# A Nanobody on Bacterial MsrB: Side Chains and Their Neighbours

The target was a bacterial peptide methionine sulfoxide reductase, MsrB, an enzyme that repairs oxidized methionine in proteins. The binder was a nanobody of 118 residues. Both the structures and the effects on binding were computed from model-built interfaces, and none was measured.

Target sequence: MKGKDKIIRTEQEWKNILTPEQYTILREKGTERPFTGKYDLFFEPGTYVCAGCGHELFISDSKFNSGCGWPAFDAPVEKSAIEYKKDKGFGMMRVEILCSNCGGHLGHVFNDGPTETGERYCVNSASLNFKEEETKE

Starting binder sequence: QVQLQESGGGLVQAGGSLRLSCAGSGRSISIYDMAWFRQAPGKEREFVSSIDPSGKETVYRDSVKGRFTIARDNAANAVYLQMNSLKPEDTAVYYCAAGDYTNMRGYWGQGTQVTVSS

Predicted complex (target, then binder):
């Protein structure tokens, strides 16, 4: 168990921080429309952080073009950055992924990935903010 | 799973028009978000337009707004892209895609070539 501190905010505090779209997805477990998210076909070098709390979740090196209609990654920065929850449906087992720091809904992970990890993390763009890679001289 | 087949591509002079069709088979497309993508030689595949299941929410890449119109006919199990005022830079293979929320998967057609001559 990580120490004592997950981020805890009231839903009103979240509404003050998040756009309506971000709130719907991160806090109400929505899914953005496929093909339209700002990070779907976005492949710039950098780090993806939770839009709610800024926790580092993915790096651009793990991002790939899955053709699924949502940003796809083959691994998080580390497994502890993600909380995993089973999501049982009719004839299907899915695994929900959440930011481990604030509990924000990110999307789902599947075991049909094309790279050596075998995993496909399908993540809502609205759950993420991108931090451009900095070059210092 | 759904199968998608594009048609209606071809050679057209700049300023002309084409209408692409995307026929669904195997399954109804009525529950899917549908999209058009394109890929020019030596370039990355790029988003062109999308339409929600109801047909009321559409999105366009900025460079095609006002020239291209996406539409769907769920009864015909088809999606269309009307392309007007075509430019040489619209030359590409155009792909139809369907987005499945349940599996978070995309289904893709084989593409149709559009060539716009100057």
């Amino acid at each position: 168990m990580k120490g004592k501190d997950k981020i805890i905010r009231t839903e009103q505090e979240w509404k003050n921080i998040l756009t309506p779209e971000q709130y719907t997805i991160l806090r109400e477990k929505g899914t953005e429309r496929p093909f339209t998210g700002k990070y779907d076909l976005f492949f710039e070098p950098g780090t993806y952080v939770c839009a709610g709390c800024g926790h580092e979740l993915f790096i651009s090196d793990s991002k790939f073009n899955s053709g699924c209609g949502w940003p796809a990654f083959d691994a998080p920065v580390e497994k502890s950055a993600i909380e995993y929850k089973k999501d049982k449906g009719f004839g299907m087992m899915r695994v929900e992924i959440l930011c481990s720091n604030c509990g924000g809904h990110l999307g789902h992970v599947f075991n049909d990935g094309p790279t050596e990890t075998g995993e496909r993390y399908c993540v809502n763009s609205a759950s993420l903010n991108f931090k451009e890679e900095e070059t210092k001289e | 799973q759904v199968q998608l087949q594009e048609s209606g591509g071809g050679l057209v002079q700049a300023g002309g028009s084409l209408r692409l069709s995307c026929a669904g088979s195997g399954r109804s497309i009525s529950i899917y978000d549908m999209a058009w993508f394109r890929q020019a030689p030596g370039k990355e595949r790029e988003f062109v337009s999308s339409i929600d299941p109801s047909g009321k929410e559409t999105v366009y890449r900025d460079s095609v707004k006002g020239r291209f119109t996406i539409a769907r006919d769920n009864a015909a199990n088809a999606v269309y892209l009307q392309m007007n005022s075509l430019k040489p830079e619209d030359t590409a293979v155009y792909y139809c895609a369907a987005g499945d929320y349940t599996n978070m998967r995309g289904y893709w057609g084989q593409g149709t070539q559009v060539t716009v001559s100057s």

Numbering runs sequentially along each chain, so it does not follow antibody conventions.

The modelled site combined strand residues of the target (Arg94, His108, Phe110, Arg120, Cys122) with loop residues, notably Arg33, Pro34, Phe35, Trp70 and Asp112. It was therefore greasy and aromatic in places and strongly basic in others. In the starting design, binder Asp33 in CDR1 formed a salt bridge with target Arg33. Binder Ala35, Phe37, Phe47 and Ala97 gathered around target Phe35. In CDR3, binder Tyr101 and Met104 met target Trp70, while binder Arg105 paired with target Asp112. Mutations were tried in turn, each on the best design so far, called the current lead.

## N103F + G106H

Both positions lie in CDR3. Asn103 made only slight contact with target Met92, Phe110 and Arg120, and Gly106 only grazed target Gly67 and Cys68. Applied to this binder, N103F + G106H was predicted to be strongly detrimental to binding the target, and the starting design remained the lead. The model gave no trustworthy placement for either new side chain, so contacts cannot explain the loss. Both replacements were much bulkier than the originals, which may have strained the fit.

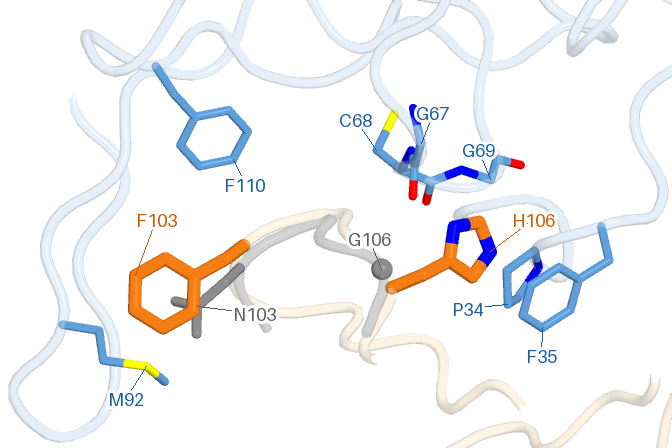
Close-up of N103F + G106H near target Phe110, Met92 and Cys68, with the old side chains gray, the new ones orange and the target's residues blue. These views use one predicted model apiece and draw its polar contacts as dashes; the text follows the consensus of the predictions, so the two can differ.

## G99I

Gly99, also in CDR3, lay at the margin of target Pro34 and Phe35. Under G99I, predicted affinity for the target went down, and the lead was unchanged. Ile99 did pack against target Pro34, and binder Thr102 gained contact with Met92 while Tyr101 gained a backbone hydrogen bond to Arg94. Against that, binder Asp33 lost its packing on Pro34, Ala35 its packing on Phe35, and Phe37 its packing on Leu41. The likely reason is that the added bulk disturbed neighbours that had fitted well.

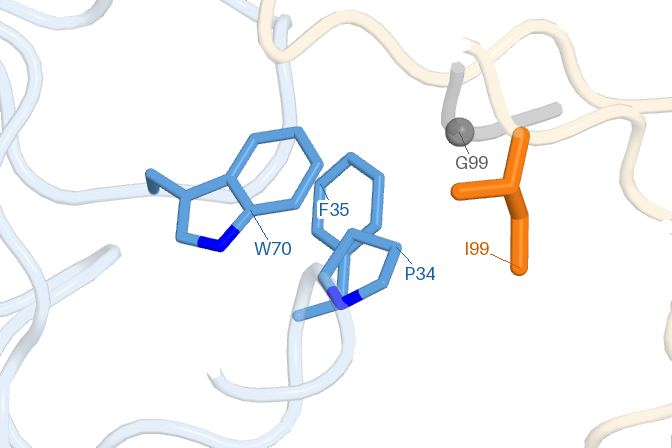
Close-up of G99I beside target Pro34, Phe35 and Trp70.

## Y101T + N103R

Tyr101 packed on target Thr31, Arg33, Pro34 and Trp70, whereas Asn103 still made only slight contacts. According to the prediction, Y101T + N103R made the binder better at holding the target, and this mutant became the current lead. Thr101 kept only Thr31 and Trp70, so the smaller side chain gave up contact. Arg103 packed on target Met92, and the unchanged Thr102 now reached Phe90. The long Arg103 side chain may have contributed through its new packing, but the two mutations were not separated.

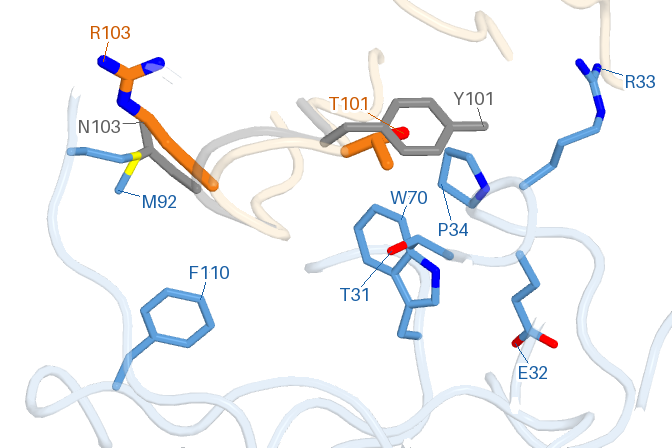
Close-up of Y101T + N103R among target Thr31, Trp70, Met92 and Phe110.

## M104W

Met104 sat in the middle of the CDR3 contact, packing on target Trp70, His108, Phe110 and Cys122, with its backbone hydrogen-bonded to Arg120. Here M104W was examined, and predicted binding to the target was essentially unaffected by it; the lead stayed as it was. Trp104 kept all of those contacts and added Thr31, Gly107, Val123 and Asn124, plus a hydrogen bond to His108. Binder Thr101, however, lost its packing on Thr31. That small loss may have offset part of the gain, though the contacts alone would have suggested an improvement.

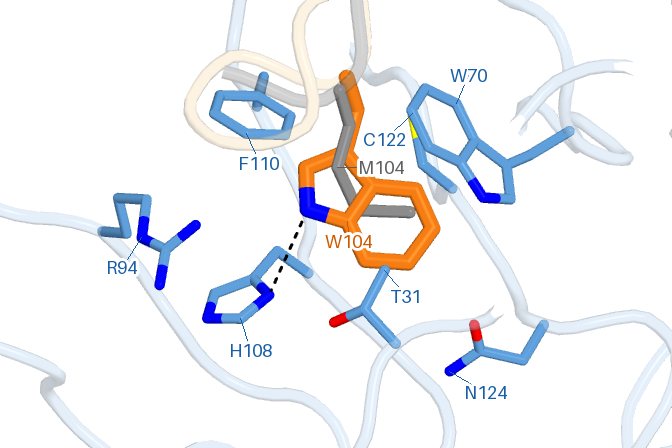
Close-up of M104W against target Trp70, His108, Phe110 and Cys122.

## G99Y + G106N

The two CDR3 glycines were changed together. Gly99 skirted target Pro34 and Phe35, and Gly106 skirted Gly67 and Cys68. Relative to the current lead, G99Y + G106N was predicted to make the binder a far poorer binder of the target, and it was set aside. Neither new side chain was placed reliably, so there were no contacts to interpret. As with G99I, added size at a tight position is a plausible cause, but the pair does not show which change did the harm.

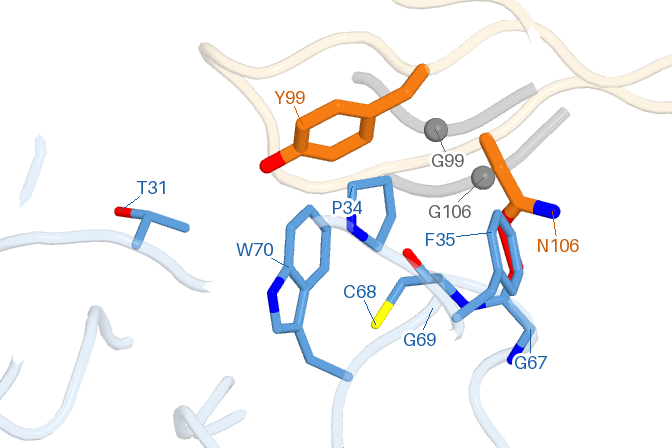
Close-up of G99Y + G106N near target Pro34, Phe35, Gly67 and Cys68.

## S50W + G106A

Ser50, in CDR2, made slight contact with target Thr36. Gly106 was again at the edge of Gly67 and Cys68. S50W + G106A was a predicted gain for binding, and the mutant became the current lead. Trp50 packed on target Arg33, Phe35 and Thr36, and its side chain hydrogen-bonded to the backbone of Pro34. Ala106 packed on Phe35 and Cys68, while binder Phe47 lost its contact with Phe35. A broad aromatic side chain suits this patch and probably helped, although the share due to each mutation is unknown.

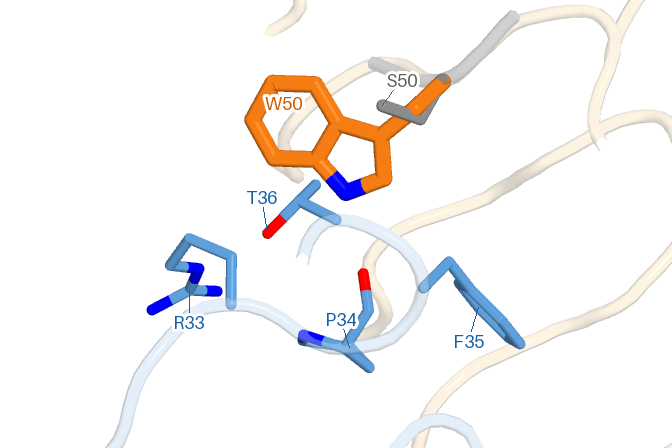
Close-up of S50W over target Arg33, Pro34, Phe35 and Thr36.

## A98F

Ala98 in CDR3 had only a faint contact with target Phe35. Applied to this binder, A98F was predicted to be detrimental to binding the target, so the lead was kept. Phe98 still did little more than brush Phe35, despite its much larger ring, and Ala106 gained a backbone-to-backbone hydrogen bond with Cys68. Nothing in these contacts accounts for the loss. They show only that the added aromatic surface found no useful partner.

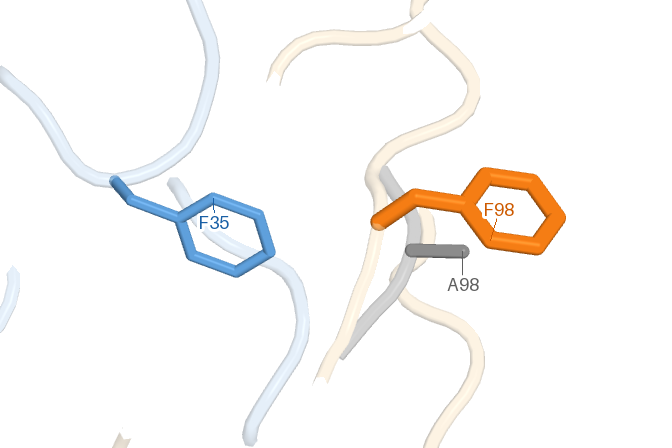
Close-up of A98F beside target Phe35.

## D33E + T102I

Asp33 held its salt bridge with target Arg33 and packed on Pro34. Thr102 packed on target Phe90 and Met92, with a backbone hydrogen bond to Arg94. Under D33E + T102I, predicted affinity for the target went down sharply, and the lead stood. Glu33 still touched Arg33 and Pro34 but no longer formed the salt bridge; binder Glu57 formed one with Arg33 instead. Trp50 lost its packing on Phe35 and Thr36. Ile102 kept Phe90 and the backbone bond. The lost Asp33 pairing is a likely contributor, though the mutations came together.

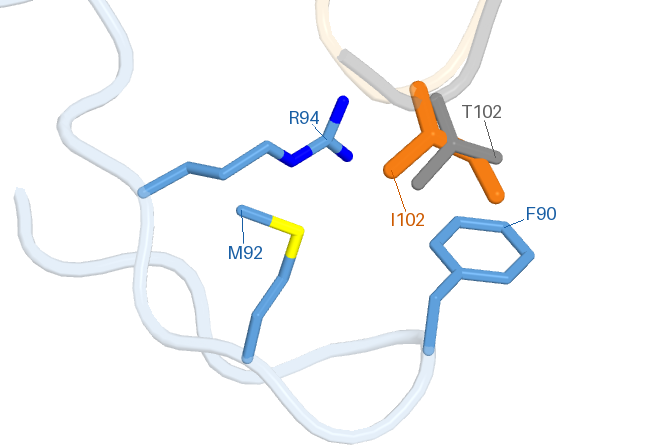
Close-up of T102I near target Phe90, Met92 and Arg94.

## D100G

Asp100 in CDR3 had only marginal contact with target Trp70. According to the prediction, D100G made the binder far worse at holding the target, and the lead did not change. The model could not settle the mutant's interface with any confidence. So slight a contact does not explain so large a loss; Asp100 may matter for something other than direct touch, but the model does not show what.

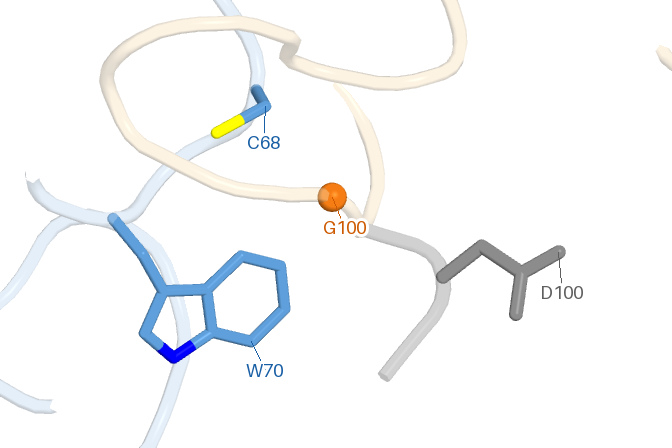
Close-up of D100G near target Trp70 and Cys68, with the mutant laid onto the earlier design's pose.

## W50Y

In the lead, Trp50 packed on target Arg33, Phe35 and Thr36, and its side chain hydrogen-bonded to the Pro34 backbone. Here W50Y was examined, and predicted binding to the target was about the same with it as without; Trp50 was retained. Tyr50 kept Arg33 and Thr36 but lost the Phe35 packing and the hydrogen bond. A second large aromatic side chain apparently served nearly as well, which suggests that the lost contacts were not essential.

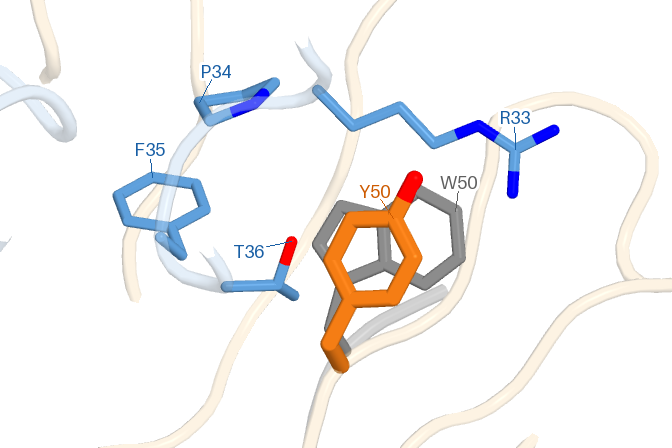
Close-up of W50Y at target Arg33, Pro34, Phe35 and Thr36.

## A97F + R105I

Ala97 packed on target Phe35. Arg105 formed a salt bridge with target Asp112, although it also lay close to Arg120, which carries the same charge. Relative to the current lead, A97F + R105I was predicted to make the binder a much poorer binder of the target, and it was not carried forward. No dependable pose emerged for either new residue. Isoleucine is uncharged and cannot replace the salt bridge to Asp112, which is one probable cause; the effect of the larger Phe97 cannot be separated from it.

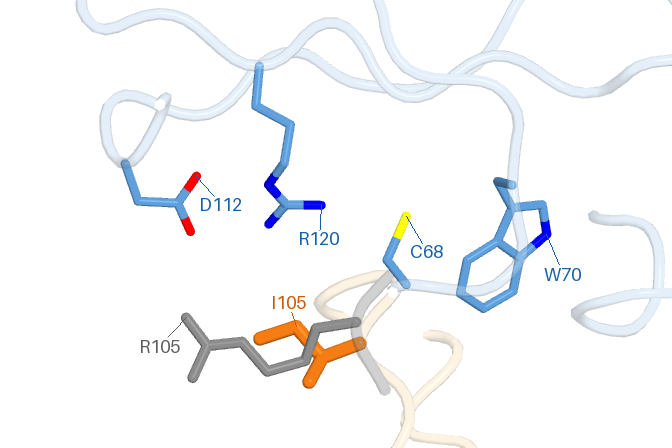
Close-up of R105I near target Asp112, Arg120, Trp70 and Cys68.

## D33P

This mutation addressed Asp33 alone, with its salt bridge to target Arg33 and its packing on Pro34. D33P was a large predicted loss for binding, and the lead remained in place. Pro33 still packed on target Pro34 but carried no charge to offer Arg33. Binder Glu57 took up a salt bridge with Arg33, and Trp108 packed on Phe35, yet neither made up the deficit. Loss of the acidic side chain at position 33 is the simplest explanation.

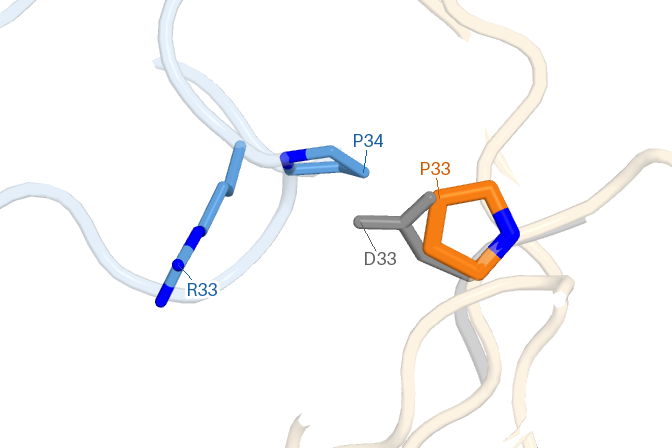
Close-up of D33P facing target Arg33 and Pro34.

## D33P + P53L

The same change at Asp33 was now combined with one at Pro53 in CDR2, which had only slight contact with target Arg33. Applied to this binder, D33P + P53L was predicted to be severely detrimental to binding the target, leaving the lead unchanged. Pro33 again packed on Pro34 without the salt bridge, and Leu53 held no lasting contact. Glu57 paired with Arg33, and the Arg103 backbone gained a hydrogen bond to Arg120. Since D33P alone had brought a large loss, the missing charge probably dominated here too; the effect of P53L remains unknown.

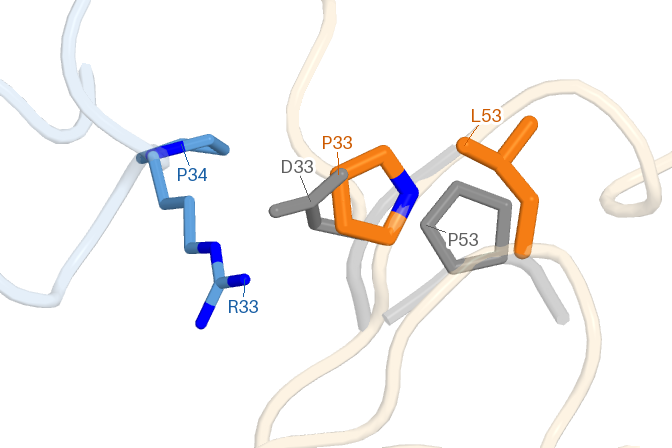
Close-up of D33P + P53L around target Arg33 and Pro34.

## W50F + D100L

Trp50 still had its packing on target Arg33, Phe35 and Thr36 and its hydrogen bond to the Pro34 backbone, while Asp100 only brushed Trp70. Under W50F + D100L, predicted affinity for the target went down, and the mutant was dropped. Phe50 kept all three packing partners but not the hydrogen bond, and Leu100 touched Trp70 no more than Asp100 had. W50Y had lost the same hydrogen bond without a clear penalty, so suspicion leans toward D100L, without proof.

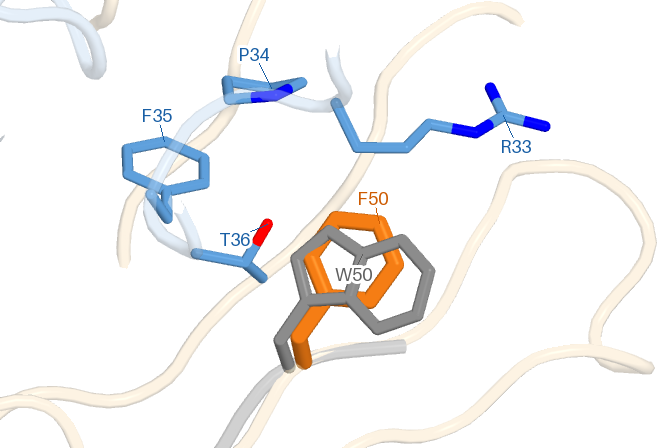
Close-up of W50F on target Arg33, Phe35 and Thr36.

## M104W on the Trp50 and Ala106 background

The earlier mutation at Met104 was repeated, now with Trp50 and Ala106 present. Met104 still packed on target Trp70, His108, Phe110 and Cys122, with its backbone bonded to Arg120. According to the prediction, M104W made the binder better at holding the target this time, and the mutant became the current lead. Trp104 again added Thr31, Gly107, Val123, Asn124 and a hydrogen bond to His108. In addition, Thr101 gained packing on Pro34, and the Arg103 backbone bonded to Arg120. These accompanying gains may explain why the broad aromatic ring paid off here and not before.

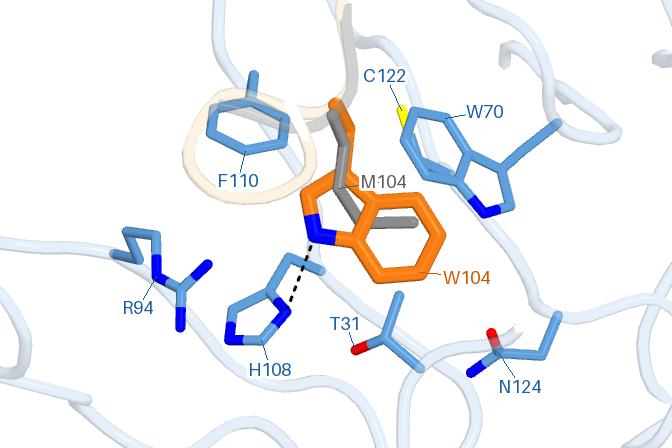
Close-up of M104W, in the later background, with target Trp70, His108, Phe110 and Asn124.

## K56R + T102I

Lys56 in CDR2 had no lasting contact with the target. Thr102 packed on target Phe90 and hydrogen-bonded to Arg94 through its backbone. Here K56R + T102I was examined, and predicted binding to the target was roughly unaffected by it; the lead was retained. Arg56 also found no stable partner, and Ile102 reproduced both contacts of Thr102. With the charge kept at 56 and the interactions kept at 102, a near-neutral result is unsurprising.

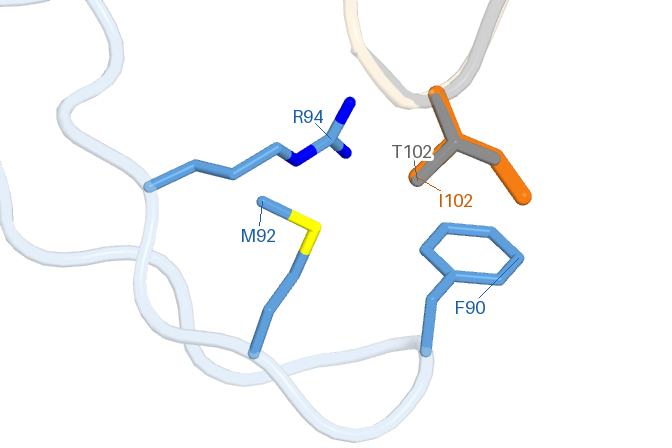
Close-up of T102I by target Phe90, Met92 and Arg94.

## W50S + W104A

Both tryptophans were cut back. Trp50 packed on target Arg33, Phe35 and Thr36, and Trp104 covered a wide area from Thr31 and Trp70 to Asn124, with its hydrogen bond to His108. Relative to the current lead, W50S + W104A was predicted to make the binder a far poorer binder of the target, and the lead stood. Ser50 had only slight contact with Thr36. Ala104 kept Trp70, Phe110, Cys122 and the backbone bond to Arg120. Binder Phe47 and Val59 moved into contact with Thr36, but this probably could not replace so much lost aromatic surface.

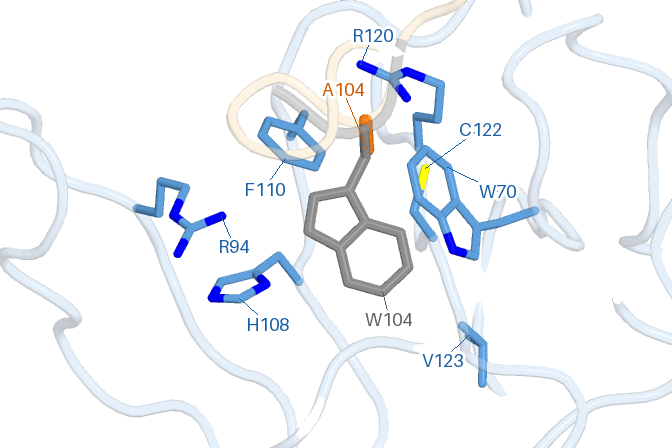
Close-up of W104A near target Trp70, His108, Phe110 and Cys122.

## T102V + W104V

Thr102 packed on target Phe90, and Trp104 held its broad set of contacts; both also bonded through their backbones, to Arg94 and Arg120 respectively. T102V + W104V was a predicted loss for binding, and the lead was kept. Val102 held its contacts and added Met92. Val104 kept Trp70, Phe110, Cys122 and the backbone bond, but lost the other packing and the hydrogen bond to His108. The smaller side chain at 104 is the likelier cause, since position 102 lost nothing.

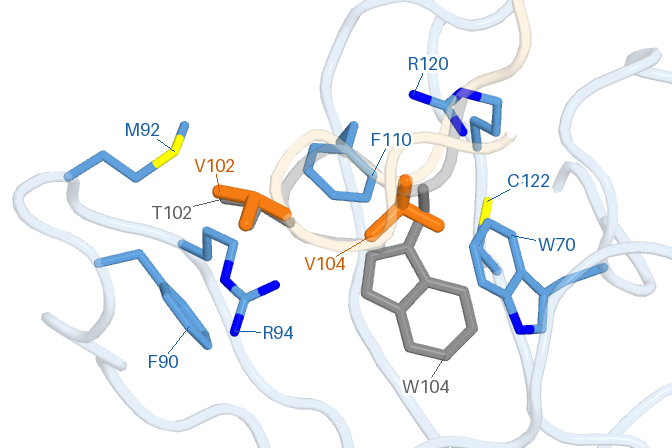
Close-up of T102V + W104V near target Phe90, Met92, Trp70 and Phe110.

## The design that remained

The overall best was the mutant formed when M104W was added to the Trp50 and Ala106 background. It carried S50W, Y101T, N103R, M104W and G106A, and was predicted to bind far better than the starting design.

Final binder sequence: QVQLQESGGGLVQAGGSLRLSCAGSGRSISIYDMAWFRQAPGKEREFVSWIDPSGKETVYRDSVKGRFTIARDNAANAVYLQMNSLKPEDTAVYYCAAGDTTRWRAYWGQGTQVTVSS

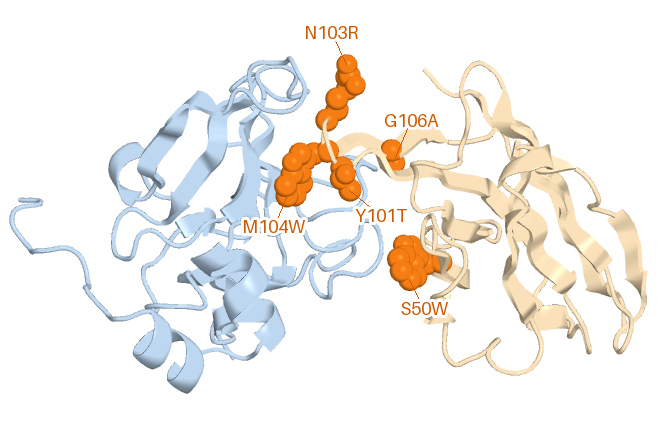
The whole final complex, with the target pale blue, the binder pale orange and the side chains that differ from the start shown as orange spheres.

## What this target wants from a binder

The predictions favor a binder that answers the target's basic residues with well-placed acid and its greasy patches with broad aromatic rings. At binder position 33, they favor aspartate, paired with target Arg33. Proline alone brought a large predicted loss, and glutamate did no better in a paired trial, so a nearby acid such as Glu57 should not be counted on as a substitute.

At position 50, a large aromatic side chain suits the patch formed by target Arg33, Phe35 and Thr36. Tryptophan and tyrosine were predicted to be about equal. At position 104, tryptophan is favored over the central surface of Trp70, His108, Phe110 and Cys122, but its benefit appeared only with Trp50 and Ala106 present. Smaller residues at 104 went with losses, always alongside a second mutation.

Position 105 probably needs its arginine for target Asp112, and position 103 appears to accept arginine near Met92, though both were tested only in pairs. Position 102 tolerates threonine or isoleucine, since its backbone bond to target Arg94 survived each change.

The main thing to avoid is bulk in the tight parts of CDR3. Isoleucine at 99 and phenylalanine at 98 each lowered predicted binding. At 106, alanine came with a gain, while histidine and asparagine came with large losses, all in pairs. Asp100 is best left alone: glycine there was strongly disfavored, for reasons its slight contact does not reveal.